The binding site on the ribosome-associated translation inhibitor RaiA, from a candidate division TA06 bacterium, poses a problem of mixed chemistry. An antibody Fv must cover an exposed tyrosine and isoleucine while accommodating the acidic side chains, and a few basic ones, around them. Every structure and binding outcome here came from prediction, and none from measurement.

Target sequence, possibly a single domain: MKNKLELTARHFDLTDNIRDFVEKKLTKFDKHNKYIINMRMVLEQENNRNHVELTIKTRDTIFSSKDEGYDLYISIDNVVDKMHSQLFKHRELFETRRKSS

Starting Fv: VH: QVQLVQSGSEVKKPGASVKVSCKASGYTFKKYGISWVRQAPGQGLEWMGWIYPRLGITKYGNNLQGRVTVTTDTSTATAYMEVRSLTSDDTAVYYCARVDMSSDDYGFDVWGQGTLVTVSS VL: DVVMTQSPLSLPVTLGQPASISCRSSQSLLLRDGNNHLNWFQQRPGQSPRRLIYKASNRDSGVPDRFSGSGSGTTFTLKISRVEAEDVGIYYCMQPFDYRVTFGQGTKVEIK

Predicted structure:
Amino acid sequence: MKNKLELTARHFDLTDNIRDFVEKKLTKFDKHNKYIINMRMVLEQENNRNHVELTIKTRDTIFSSKDEGYDLYISIDNVVDKMHSQLFKHRELFETRRKSS
Amino acid sequence: QVQLVQSGSEVKKPGASVKVSCKASGYTFKKYGISWVRQAPGQGLEWMGWIYPRLGITKYGNNLQGRVTVTTDTSTATAYMEVRSLTSDDTAVYYCARVDMSSDDYGFDVWGQGTLVTVSS
Amino acid sequence: DVVMTQSPLSLPVTLGQPASISCRSSQSLLLRDGNNHLNWFQQRPGQSPRRLIYKASNRDSGVPDRFSGSGSGTTFTLKISRVEAEDVGIYYCMQPFDYRVTFGQGTKVEIK
């Protein structure tokens, strides 16, 4: 999964702690590895504000989640959680349509 | 229903410590932060710090000079706040409040009933 | 830290008349999401604070519609269109979005 991740920081330096945290949080998508084409996370800091955007390209469509807040780790956790919910809902709807047909 | 129920009032001597508990019910404890706010008699609200149990993250106010520790016990859905090296200036009602770390306004939507801590010789 | 400044600090009001409380922040509370992250709280005598307004203008559940919030950037207002006896108490503005939460000094509303 981490080989499919592009992690970019704007206006600050990525630390090993931040990278390790992101990679650990993204392990929840390991079961979707064959479905996921790539992942991109952009981290941006501005005046004690953090902006985080996560984009996941899949075979079906592109999913996006974002968060803004005063703690970078909380914002990373929030975007990953939002993304997980989007992917779960999408897969559930796909499975429901198959059963109906 | 969402509730925060705090421990009872306390009387302490200067130099002692106090630990106030805040028991949460009616929601998934780990998914929300707990913030601590105090109010000295006749004074306004002063933020002390918060803890986010999901990530183990804490933040503290500047004016407490490292005397405050906030913790949680997720198995009992309880948050704790400890103030060390008490002085008479620490006499206040201490409140806990819930913080929605996933919302864009960070909440303070539910408050405990308050705990009076009196520091007197 | 973001400094929150309320005006007035004491507000005697006539029952049934409007009331207005101002709050000013030392930094803009407008985020890139287009929202102003400013909350208002009411503390009735002997009670815990209660949130009235979040994100400058949104009433919390169960808050009467006589309460309204407005403003943007660094200047915000809480209005009570018709003051009732139960509105007596202290009102606080608060910014939650800097990592150190700060409150205004409070505005004491009382019936004259």

Numbering runs sequentially along each chain. Initially, the heavy chain covered target Y70 and I74 and formed salt bridges with D71, D77 and D81, while light R32 paired with target E44 and E46. Each round was compared with the baseline, the best design up to that point.

## Round 1

The heavy chain mutations were M to F at position 101 and F to I at position 108. M101 had rested against target I74, with a backbone hydrogen bond to N78; F108 had no persistent contact. The predicted affinity exceeded that of the start, and the pair became the baseline. F101 kept methionine's contacts and I108 stayed clear of the target. A rigid ring may cover I74 better, though neither mutation was tested alone.

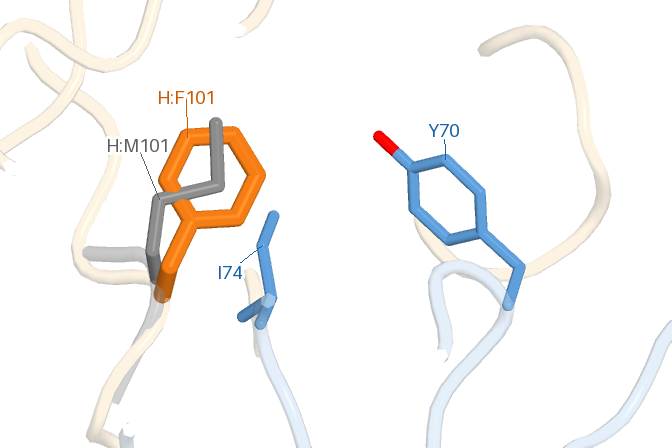
Heavy M to F at position 101 near target Y70 and I74, with the old side chain gray, the new one orange and target residues blue. Dashes in these pictures mark polar contacts in a single prediction; only those that persist from model to model count as bonds in the text.

## Round 2

The light chain took R to N at position 32 and P to I at position 96. R32 had engaged target E44, E46, H51 and E68, whereas P96 had no regular partner. These mutations were predicted to weaken binding. N32 only grazed E46 and E68, and new contacts between I96 and target Y70 apparently could not replace the salt bridges.

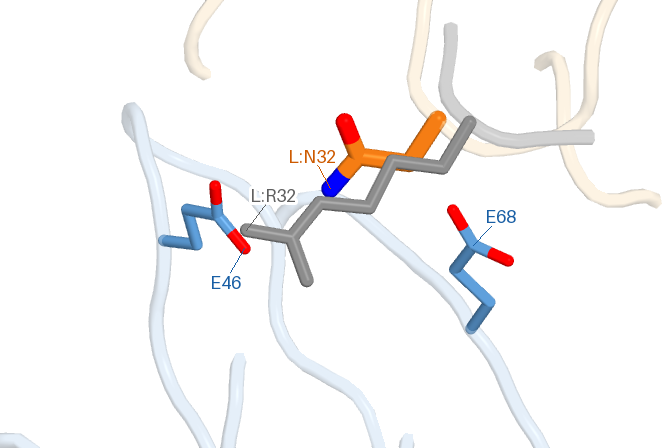
Light R to N at position 32 near target E46 and E68, with the old binder laid onto the new pose.

## Round 3

Heavy L to F at position 55 accompanied heavy S to E at position 102. L55 had touched target I74 and D77, and S102 had brushed N78. The modelled hold loosened sharply. The complex could not be predicted reliably, so crowding by phenylalanine and repulsion of glutamate by the acidic surface remain guesses.

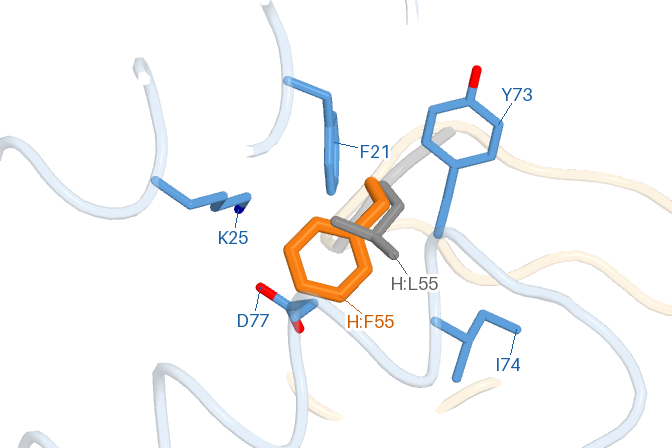
Heavy L to F at position 55, laid onto the earlier pose beside target F21, K25, Y73, I74 and D77.

## Round 4

This round combined heavy R to G at position 54, heavy K to R at position 59 and light L to I at position 30. R54 had bridged target D77 and D81, K59 had paired with D71, and L30 had skimmed R49. Modeling suggested a large loss of affinity. R59 and I30 preserved their predecessors' contacts while G54 made none, pointing to the missing salt bridges.

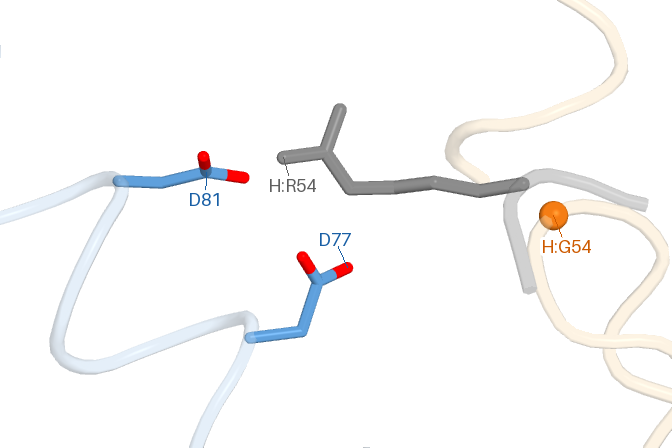
Heavy R to G at position 54, with target D77 and D81.

## Round 5

Heavy F to R at position 101, the residue touching target I74 and N78, came with light P to W at position 96, which lacked a contact. The changes decreased predicted affinity. Neither new residue engaged the target consistently, suggesting that position 101 needed nonpolar cover for I74 more than a charge.

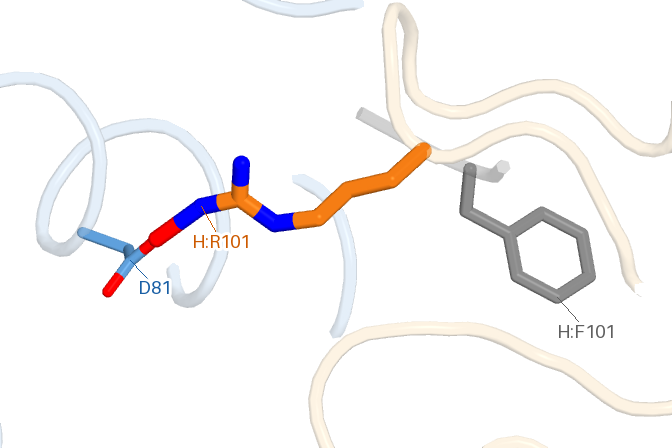
Heavy F to R at position 101 near target D81, with the old binder laid onto the new pose.

## Round 6

The mutations were heavy R to K at position 54, light R to P at position 100 and light V to P at position 101. Only R54 had made lasting contacts, bridging target D77 and D81 while close to K25 and K28. The variant's predicted grip was tighter, and it became the baseline. K54 kept the bridges without approaching those lysines, and light D98 gained a salt bridge to target R49. Reduced repulsion or a proline-stiffened loop could have contributed.

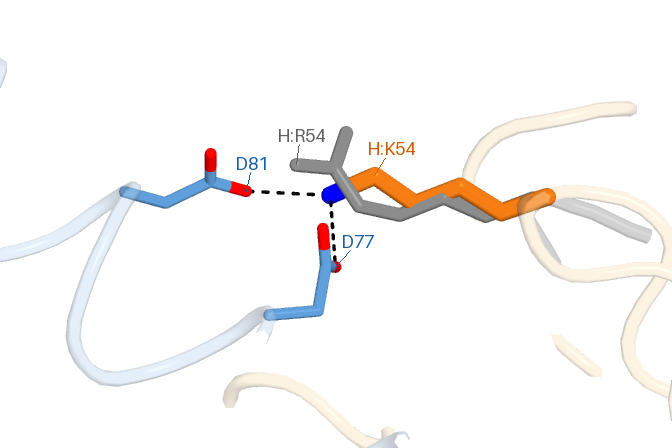
Heavy R to K at position 54, with target D77 and D81.

## Round 7

Heavy K to L at position 54 was paired with light Y to N at position 99. K54 had bridged target D77 and D81, and Y99 had lain against Y70. Computed affinity trailed the baseline by a wide margin. N99 still met Y70, but L54 merely brushed D77. As with glycine, losing the positive charge was the likely cost.

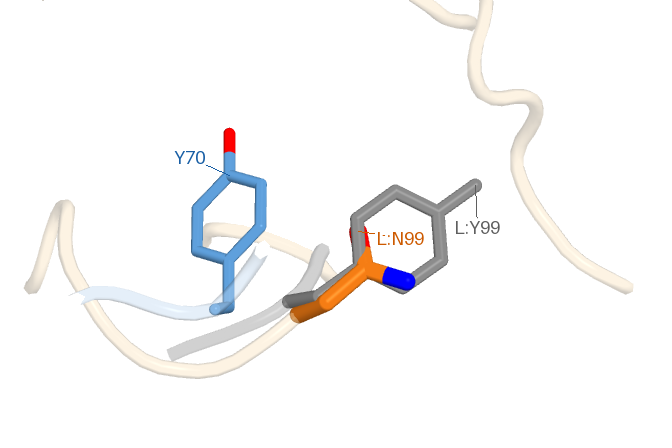
Light Y to N at position 99, with target Y70.

## Round 8

The heavy chain received F to L at position 101 and S to Y at position 102. F101 had contacted target I74 and N78, which S102 only grazed. Binding was predicted to remain about the same, so the baseline stood. L101 kept phenylalanine's contacts, and Y102 leaned on target N78 and K82. Either both mutations were tolerated or their effects cancelled.

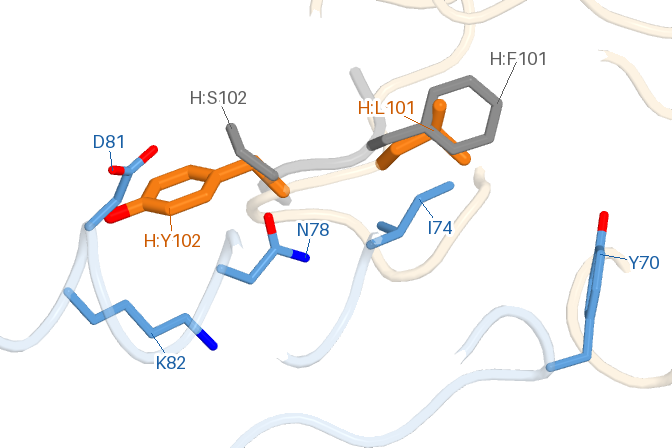
Heavy F to L at position 101 and S to Y at position 102, with target Y70, I74, N78, D81 and K82.

## Round 9

Heavy D to M at position 104 and light H to A at position 37 replaced residues without lasting target contacts. The predicted hold tightened, making this the baseline. M104 settled against target D67, while A37 made no contact. Target R49 exchanged its bonds to light S28, L30 and D98 for contact with light F97. Removing a negative charge near D67 plausibly helped, although an indirect effect of A37 was also possible.

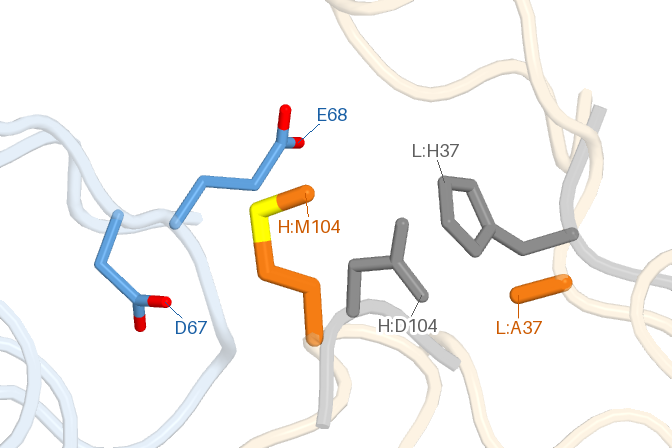
Heavy D to M at position 104 and light H to A at position 37, with target D67 and E68.

## Round 10

Heavy L to T at position 55 and F to L at position 101 joined light F to I at position 97. Both heavy residues had touched target I74, and F97 had contacted R49, with a backbone hydrogen bond. In the model, the binder lost much of its affinity. L101 kept its contacts, but T55 and heavy Y106 no longer reached I74, and I97 lost the hydrogen bond. Thinner coverage of I74 may have contributed.

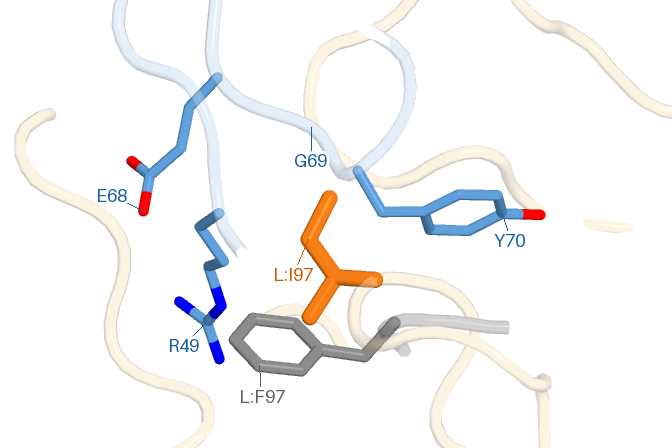
Light F to I at position 97, with target R49, E68, G69 and Y70.

## Round 11

Heavy Y to E at position 106 came with light D to S at position 98. Y106 had covered target Y70 and I74; D98 had skimmed N48, R49 and Y70. The changes lowered predicted affinity. S98 behaved much like aspartate, whereas E106 gave up the nonpolar contacts and approached target D67, probably adding repulsion.

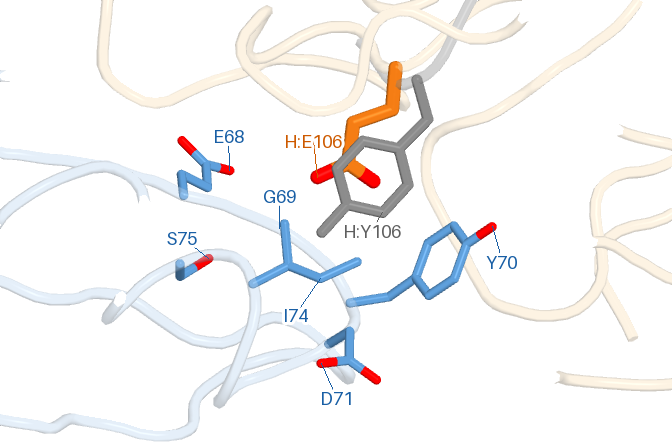
Heavy Y to E at position 106, with target E68, G69, Y70, D71, I74 and S75.

## Round 12

This round made heavy F to Y at position 101, light P to E at position 96 and light P to A at position 101. F101 had contacted target I74 and N78, and both prolines had brushed Y70. The modelled grip was looser than before. Y101 retained its contacts, E96 hydrogen-bonded to Y70, and A101 lost touch. The contacts did not clearly explain the decline.

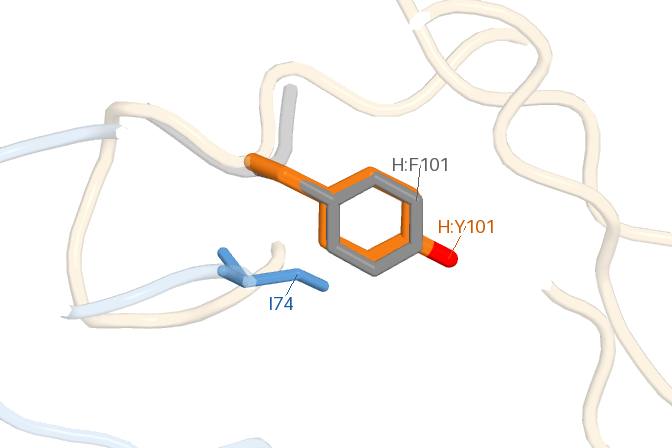
Heavy F to Y at position 101, with target I74.

## Round 13

Heavy M to K at position 104 accompanied light L to E at position 31. The old residues had rested on target D67 and E68, respectively. Predicted affinity roughly equalled that of the baseline, which was kept. Both contacts survived and E31 bridged to target R49, but K104 neared target K82 and E31 sat close to E68. Attraction and repulsion may have balanced.

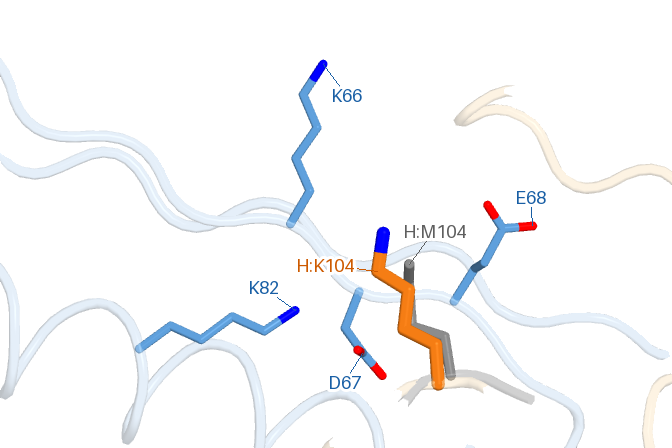
Heavy M to K at position 104, with target K66, D67, E68 and K82.

## Round 14

Heavy F to L at position 101 was combined with light F to L at position 97 and D to N at position 98. F101 had contacted target I74 and N78, F97 had held R49, and D98 had grazed it. The combination was predicted to weaken binding. L101 kept its contacts and N98 hydrogen-bonded to R49, but L97 shifted to target G69. Together with round 10, this hinted that R49 suited an aromatic neighbor, though both rounds also carried heavy L101.

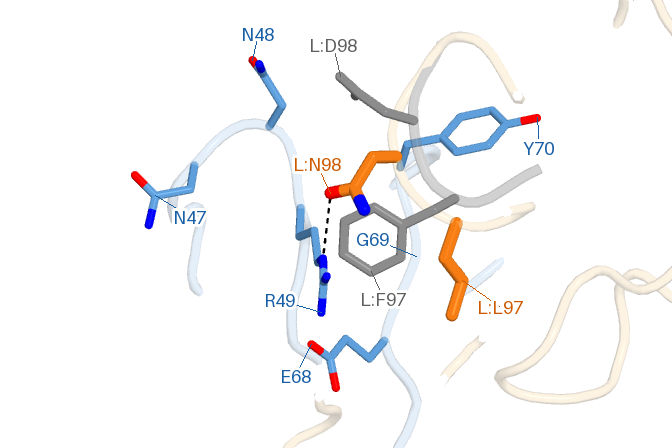
Light F to L at position 97 and D to N at position 98, with target N47, N48, R49, E68, G69 and Y70.

## Round 15

The heavy chain took L to D at position 55, S to N at position 102 and Y to R at position 106. L55 had touched target I74 and D77, S102 had brushed D67 and N78, and Y106 had covered Y70 and I74. The computed hold loosened. D55 bridged to target K25 but sat near D77, N102 stayed peripheral, and R106 disengaged. Lost nonpolar contact probably outweighed the new bridge.

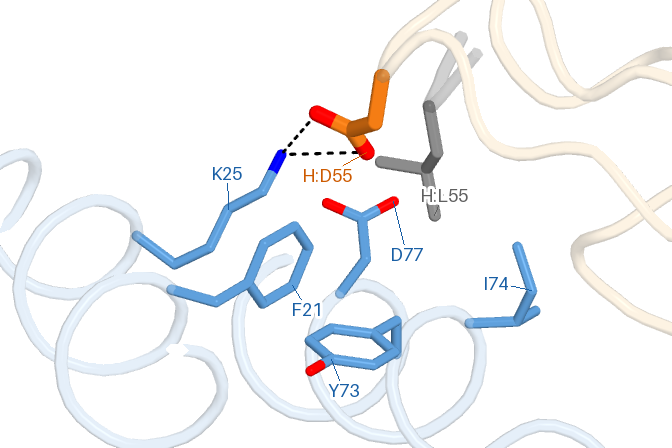
Heavy L to D at position 55, with target F21, K25, Y73, I74 and D77.

## What the predictions favor

The best design came from round 9 and carried heavy K54, F101, M104 and I108 with light A37, P100 and P101. It had a confidently modelled interface and was predicted to bind far better than the start.

Final Fv: VH: QVQLVQSGSEVKKPGASVKVSCKASGYTFKKYGISWVRQAPGQGLEWMGWIYPKLGITKYGNNLQGRVTVTTDTSTATAYMEVRSLTSDDTAVYYCARVDFSSMDYGIDVWGQGTLVTVSS VL: DVVMTQSPLSLPVTLGQPASISCRSSQSLLLRDGNNALNWFQQRPGQSPRRLIYKASNRDSGVPDRFSGSGSGTTFTLKISRVEAEDVGIYYCMQPFDYPPTFGQGTKVEIK

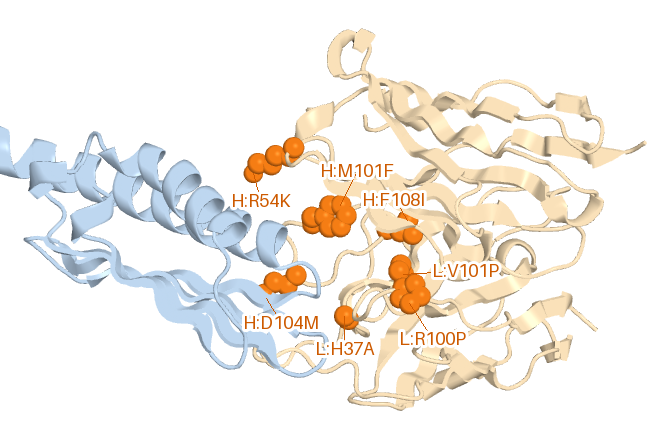
The final complex, with the target pale blue, the binder pale orange and side chains differing from the start as orange spheres.

The predictions favor nonpolar and aromatic cover over target Y70 and I74, supplied by heavy W50, Y52, L55, F101 and Y106 and light Y99. Around it, they favor positive side chains at heavy 54 for target D77 and D81, heavy 59 for D71, and light 32 for E44 and E46. Light F97 suited target R49, and methionine or lysine fitted heavy 104 beside target D67.

Because mutations always came in groups, individual preferences remain inferences. The predictions argue against removing the charge at heavy 54 or light 32, replacing heavy L55 or light P96, and putting charged residues at heavy 101 or 106, where new polar groups would displace the cover over target I74.